Engineer: The target is a DUF6455 domain-containing protein from Marivita.

Its sequence is: MSYDSKREAHTQLVLGMADRQGLDLQEMVLRAEISEEQFELAVDRCMGCTQPDACKCLLDSAGPALELPEYCRNGDMFGALKPK

The starting minibinder is: DVEDLLSKDVRRVFRKNVREVRRVARKYGKEREFEDFLERAIRLLRFQVRTGMSDRQLIKFLRRLGRYAIREAKKN

The two are predicted to dock like this:
């Protein structure tokens, strides 16, 4: 897998996991709620994850409610962005 | 500059959407807001192209961008 393919795959994991947390990161960038740099950093953090296959399996599950896995490197960011 | 990174099909969608939204933004007195928005959208688009998103994903994003921007321009 090329570096571009790996990075794209992790971008989809970030977007998918954020969606399950109720967060639309692409729209949040457009609304200036986060920066493009913050989105890029989230992808970079995900690129360092040791359990991407486990993450993908969770996202492929049928459940609409998904608790953020403990290993997610974006947990702090997602937690800060969630509405109370 | 971002247009140089886009395929022919994606570039066509980009140009069409920007032209349409700019026209609406001018009609509703929102040109400054749209140009600020466009700067953010271009930064995100550039990242998405460089990360390897497909033409299909990019076109979907651009259509969504266009609808969002038109809705925002028409707000009071």
């Amino acid at each position: 897998m090329s570096y571009d393919s790996k990075r794209e795959a992790h971008t989809q994991l970030v977007l998918g996991m954020a969606d399950r947390q109720g967060l639309d990161l692409q729209e949040m960038v457009l609304r200036a709620e986060i920066s493009e740099e913050q989105f890029e950093l989230a992808v970079d953090r995900c690129m360092g994850c040791t359990q991407p296959d486990a993450c993908k399996c969770l996202l492929d599950s049928a459940g609409p409610a998904l608790e953020l896995p403990e290993y997610c490197r974006n947990g702090d960011m997602f937690g800060a962005l969630k509405p109370k | 500059d971002v247009e140089d990174l886009l395929s022919k099909d994606v570039r066509r969608v980009f140009r069409k959407n920007v032209r349409e939204v700019r026209r609406v933004a001018r009609k509703y007195g929102k040109e400054r807001e749209f140009e600020d928005f466009l700067e953010r959208a271009i930064r995100l688009l550039r990242f998405q192209v460089r990360t390897g998103m497909s033409d299909r994903q990019l076109i979907k994003f651009l259509r969504r961008l266009g609808r969002y921007a038109i809705r925002e321009a028409k707000k009071n």

Analyst: However plausible they seem, the structures and binding effects here are all computed, not measured.

Engineer: The first variant changes the binder's A to G at position 41 and F to K at position 47, in helix 2. A41 grazes target L30, and F47 rests against target F39, E40 and V43. Is that harmful or helpful to the complex?

Analyst: Very harmful, by prediction. No reliable bound arrangement emerges. Lysine probably suits that largely hydrophobic patch poorly, and glycine may loosen the helix, but their effects can't be separated.

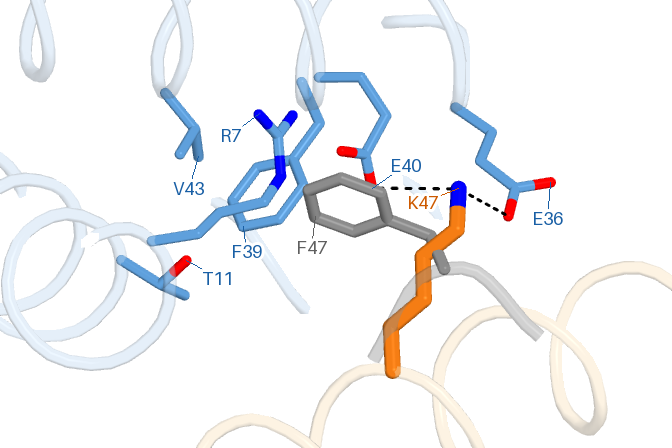
F to K at position 47 near target F39, E40 and V43, with the old side chain gray, the new one orange and target residues blue. These views use one predicted model apiece and draw its polar contacts as dashes; a bond that most other predictions lack is treated as absent in the text.

Engineer: Would D to S at position 1 and Q to D at position 57 change binding? D1 is in a loop with no lasting target contact, while Q57, in helix 3, hydrogen-bonds to target E8.

Analyst: Yes, predicted binding is stronger, and this becomes the current lead. S1 stays uninvolved, and D57 puts a negative charge beside the target's negative E8, so the contacts don't explain the gain.

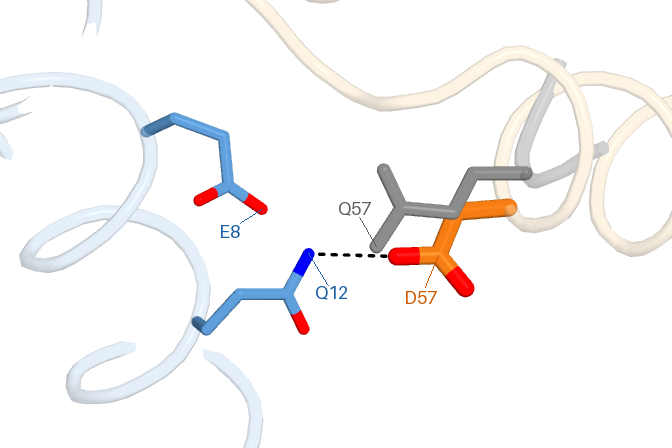
Q to D at position 57, near target E8 and Q12.

Engineer: Give me a call on R to K at position 64, in helix 3, where arginine forms salt bridges with target D24 and E27: keep, cut, or indifferent?

Analyst: Keep; predicted binding improves greatly, making this the current lead. K64 bridges to target D24 and hydrogen-bonds to Q26. The shorter side chain may fit better while keeping a positive charge at this acidic spot.

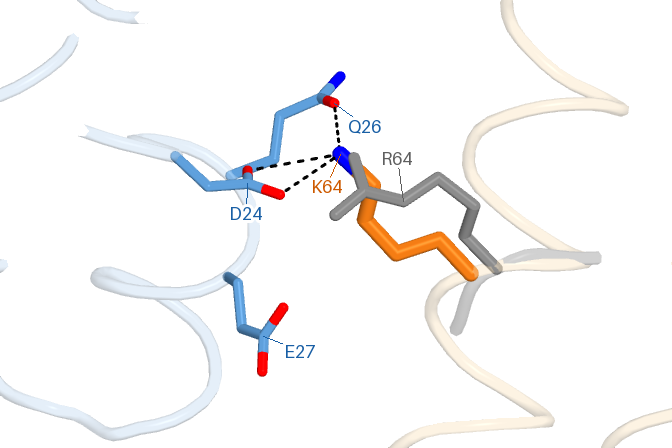
R to K at position 64, near target D24, Q26 and E27.

Engineer: Take K to D at position 64, replacing that partner of target D24 and Q26, with E to A at position 72, which has no regular target contact. Good idea or bad idea?

Analyst: Bad idea; predicted binding drops sharply, with no dependable placement on the target. Repulsion between binder D64 and target D24 is a likely cause, though position 72 may contribute.

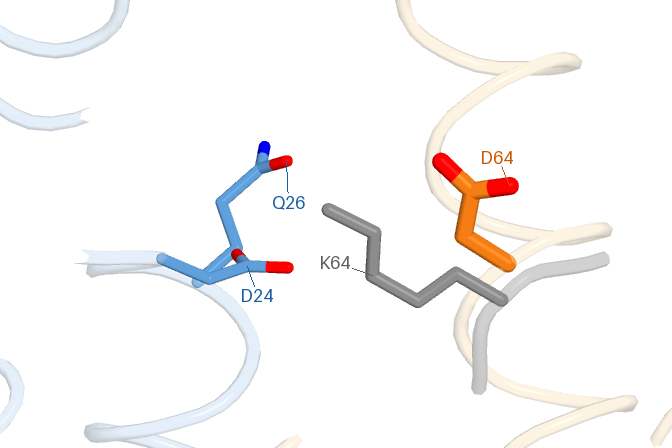
K to D at position 64, near target D24 and Q26.

Engineer: Is T to W at position 51 with K to N at position 64 harmful or helpful? T51, in helix 2, lies against target R7 and E8, and K64 engages target D24 and Q26.

Analyst: Severely harmful in the prediction, which finds no convincing complex. Tryptophan may be too bulky, and neutral asparagine cannot form the salt bridge. Either could be responsible.

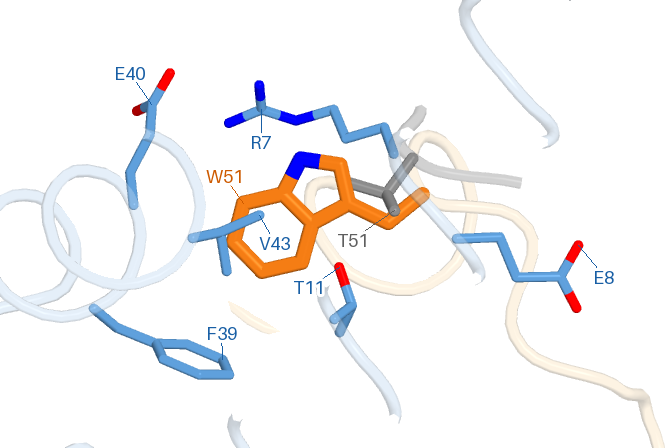
T to W at position 51, near target R7, E8 and T11.

Engineer: Would R to Y at position 43 and Y to F at position 68 make a difference? R43, in helix 2, forms a salt bridge with target E36. Y68, in helix 3, leans on target L30 and R31.

Analyst: Yes, binding is expected to be far weaker. The bound geometry is too uncertain to show whether the cause is the lost charge, the added ring or the missing hydroxyl.

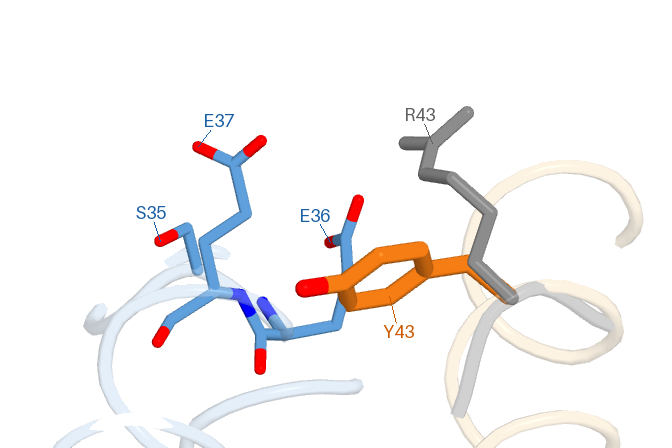
R to Y at position 43, overlaid on the earlier design's pose, near target S35, E36 and E37.

Engineer: Your call on F to Y at position 47, the ring against target F39, E40 and V43: keep, cut, or indifferent?

Analyst: Keep; computed binding improves, and this is now the current lead. Y47 retains those contacts and hydrogen-bonds to target R7, although binder L65 loses touch with target L30. The hydroxyl probably adds a polar anchor without sacrificing the ring's packing.

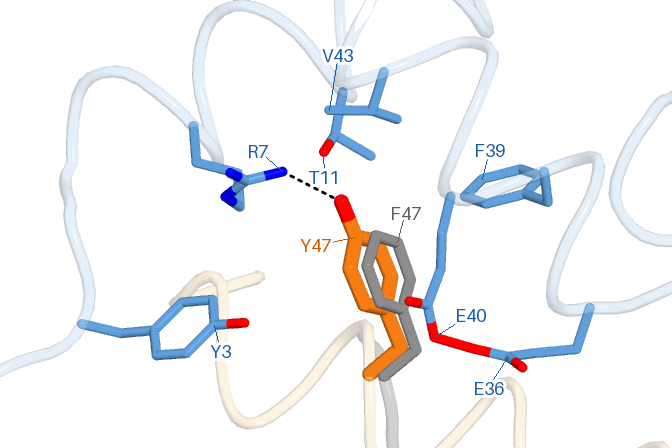
F to Y at position 47, near target R7, F39, E40 and V43.

Engineer: R to A at position 43 and T to A at position 51: good idea or bad idea? In the current lead, R43 touches target E36 and T51 touches target R7.

Analyst: Good idea; predicted affinity rises, and both carry forward. The alanines keep those contacts, and A51 makes a backbone-to-backbone hydrogen bond with target E8. Binder L65 regains target L30, while K64 loses its bond to target Q26. Smaller side chains may let helix 2 settle closer. Position 43 apparently needs no charge, so lost charge alone is unlikely to explain the earlier tyrosine variant.

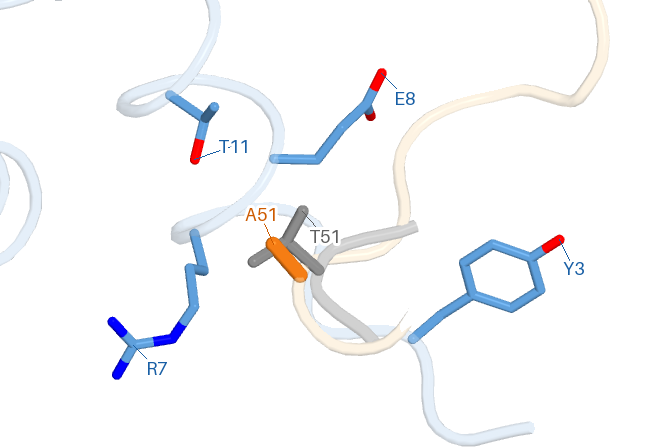
T to A at position 51, near target R7, E8 and T11.

Engineer: Is R to V at position 40 with Y to E at position 47 harmful or helpful? R40, in helix 2, hydrogen-bonds to the target backbone at V29 and L30 and touches A32. Y47 contacts target R7, F39, E40 and V43.

Analyst: Harmful, by a wide predicted margin, with no trustworthy docked structure. Valine's side chain cannot make those hydrogen bonds, and glutamate removes the ring, so both are suspects.

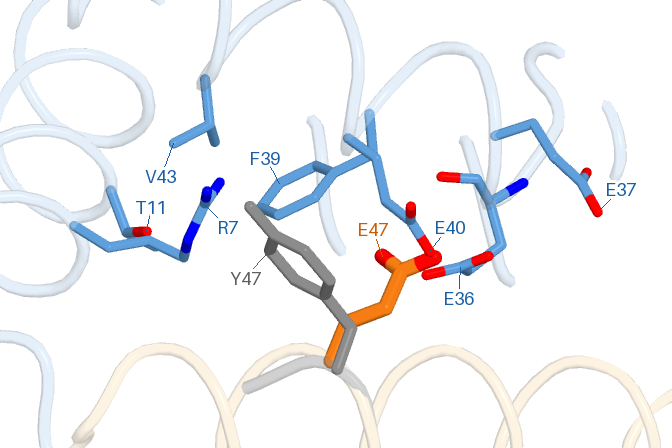
Y to E at position 47, overlaid on the earlier design's pose, near target R7, F39, E40 and V43.

Engineer: Would Y to E at position 47 alone, replacing that same ring, bind any differently from the current lead?

Analyst: Yes, far more weakly as modelled. E47 forms a salt bridge with target R7 and still touches F39 and E40, but loses V43 and sits near the negative charges of E36 and E40. Repulsion and poorer packing probably outweigh the bridge. This replacement is enough for a large loss without any change at position 40.

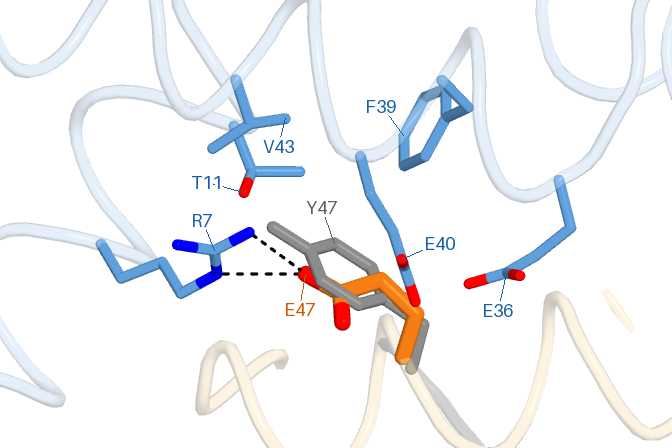
Y to E at position 47, near target R7, E36, F39 and E40.

Engineer: Keep, cut, or indifferent on R to P at position 50 with F to L at position 61? R50, in helix 2, has no persistent target contact. F61, in helix 3, covers target Q26 and L30.

Analyst: Cut; predicted binding worsens greatly, and the binder finds no well-defined position. Proline can disrupt a helix even without touching the target, and leucine may fill the ring's space poorly.

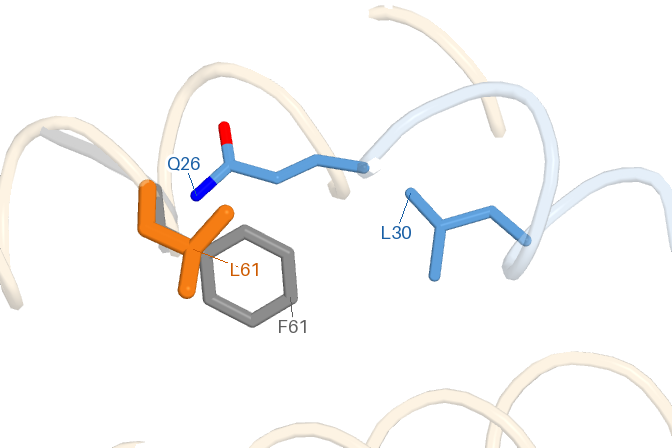
F to L at position 61, overlaid on the earlier design's pose, near target Q26 and L30.

Engineer: R to L at position 40 and D to N at position 57: good idea or bad? R40 holds the target backbone at V29 and L30, and D57 hydrogen-bonds to target Q12, close to E8.

Analyst: Bad idea; expected binding drops. L40 still touches target A32 but loses the backbone bonds, while N57 bonds to target E8 instead of Q12. Easing the repulsion at position 57 may not repay the loss of arginine's grip, though neither replacement is isolated.

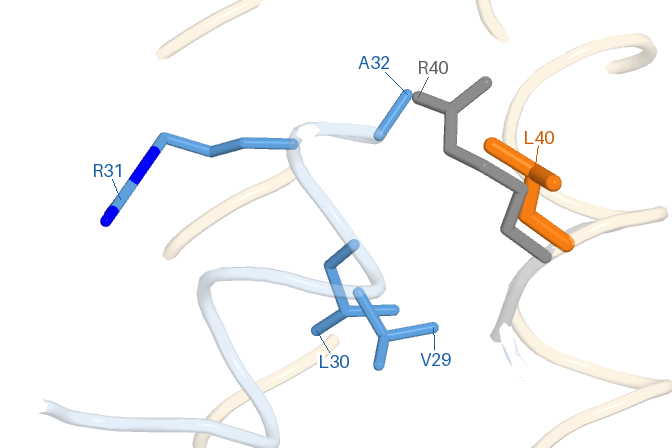
R to L at position 40, near target V29, L30 and A32.

Engineer: Is F to I at position 37 with A to V at position 51 harmful or helpful? F37, in helix 2, sits against target L30, and A51 meets target R7 and the backbone of E8.

Analyst: Helpful, by prediction, and this becomes the current lead. I37 only brushes target L30, and V51 keeps target R7 without the backbone bond. Meanwhile binder R50 gains a salt bridge with target E40, and binder R40 and K64 nestle against target V29 and D24, respectively. The benefit may come from a small shift across the interface.

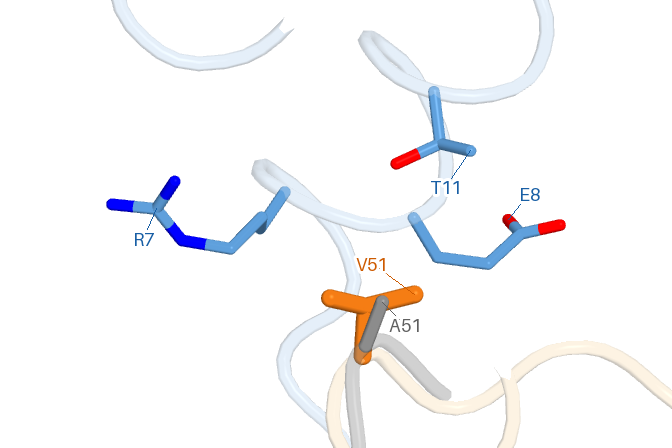
A to V at position 51, near target R7, E8 and T11.

Engineer: Would L to H at position 44 and R to H at position 50 alter binding? L44, in helix 2, lies among target Q26, V29, E36 and F39, and R50 has that bridge to target E40.

Analyst: No, predicted binding is essentially unchanged, so the current lead stays. H44 hydrogen-bonds to target Q26 and E36 and keeps F39 but not V29. H50 loses the bridge and just reaches target D4. New polar contacts may offset the losses.

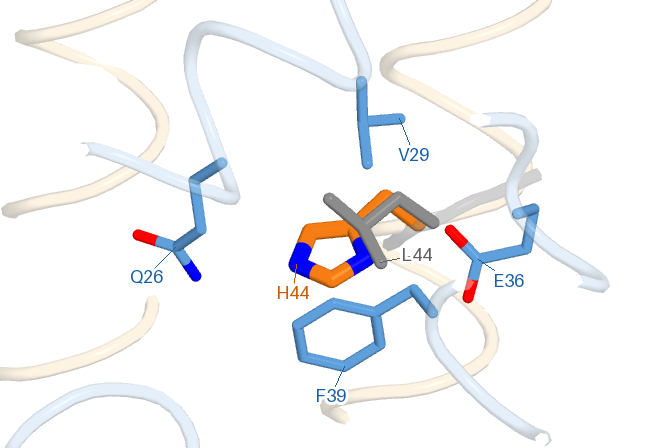
L to H at position 44, near target Q26, V29, E36 and F39.

Engineer: Give me a call on R to A at position 40 with F to S at position 61. R40 bonds to the target backbone at V29 and L30, and F61 covers target Q26 and L30.

Analyst: Cut; computed binding is far worse. A40 merely touches target V29. S61 hydrogen-bonds to target Q26 but leaves L30, and binder Q48 loses its own bond to Q26. Giving up both the backbone bonds and the aromatic packing probably costs too much.

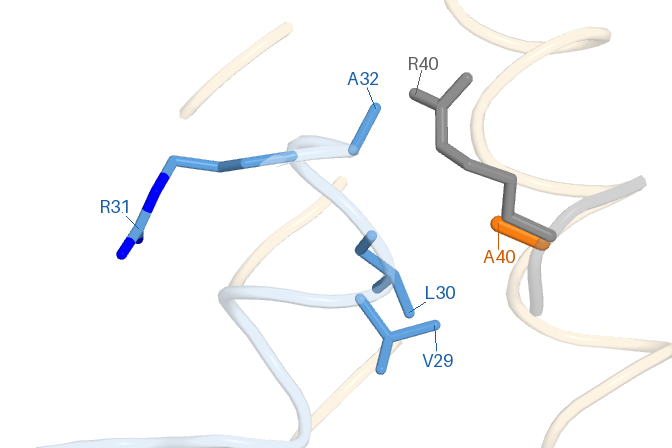
R to A at position 40, near target V29, L30 and A32.

Engineer: A to F at position 41 and L to S at position 65: good idea or bad? A41 skims target L30 from helix 2, while L65 presses on it from helix 3.

Analyst: Neither, really. Predicted binding holds steady, and the current lead stays. F41 now rests on target L30, as binder S65 hardly reaches it and F61 loses it. The new ring may compensate by covering that leucine from the other helix.

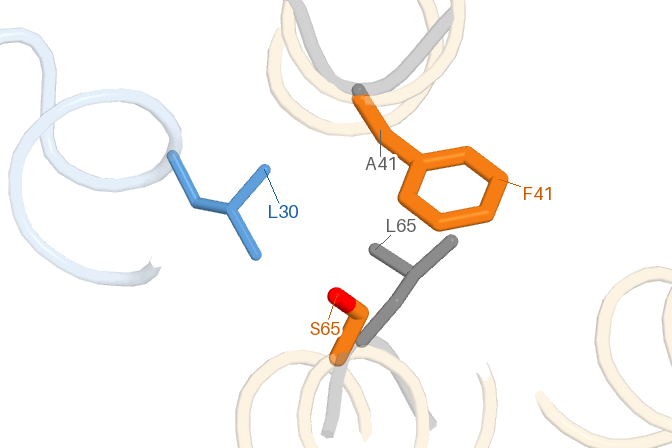
A to F at position 41 and L to S at position 65, near target L30.

Engineer: Which design is best overall?

Analyst: The current lead, predicted to bind far better than the start. It carries D to S at position 1, F to I at 37, R to A at 43, F to Y at 47, T to V at 51, Q to D at 57 and R to K at 64.

Its sequence is: SVEDLLSKDVRRVFRKNVREVRRVARKYGKEREFEDILERAIALLRYQVRVGMSDRDLIKFLRKLGRYAIREAKKN

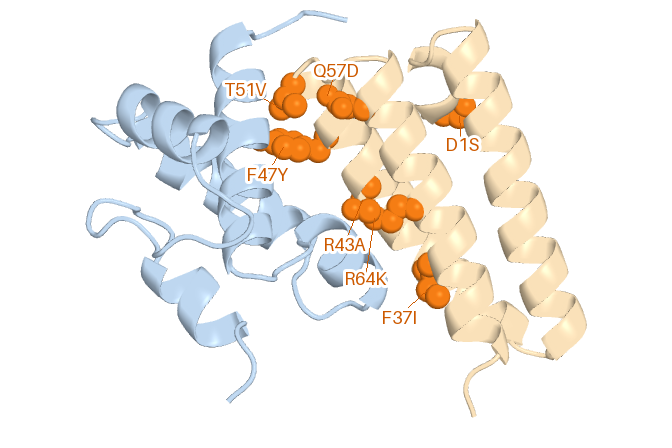
The final complex, with the target pale blue, the binder pale orange and side chains that differ from the start as orange spheres.

Engineer: What does this target want from a binder?

Analyst: The predictions favor hydrophobic packing from helices 2 and 3, flanked by polar anchors. The clearest evidence, from single replacements, supports tyrosine at 47 against target F39, E40 and V43, and lysine at 64 beside target D24 and Q26.

Paired replacements suggest keeping arginine at 40 for the target backbone, phenylalanine at 61 for target Q26 and L30, and compact side chains such as alanine at 43 and valine at 51. Binder L65 and Y68 also cover target L30, though the source of that cover seems flexible, and L44 may tolerate histidine. Binder Q48, R50, D57 and R71 add polar links to target Q26, E40, Q12 and E27, respectively.

The predictions disfavor glutamate at 47 most clearly. Less certainly, they argue against lysine at 47, losing the positive charge at 64, shrinking 40 or 61, large rings at 43 or 51, and glycine or proline within helix 2.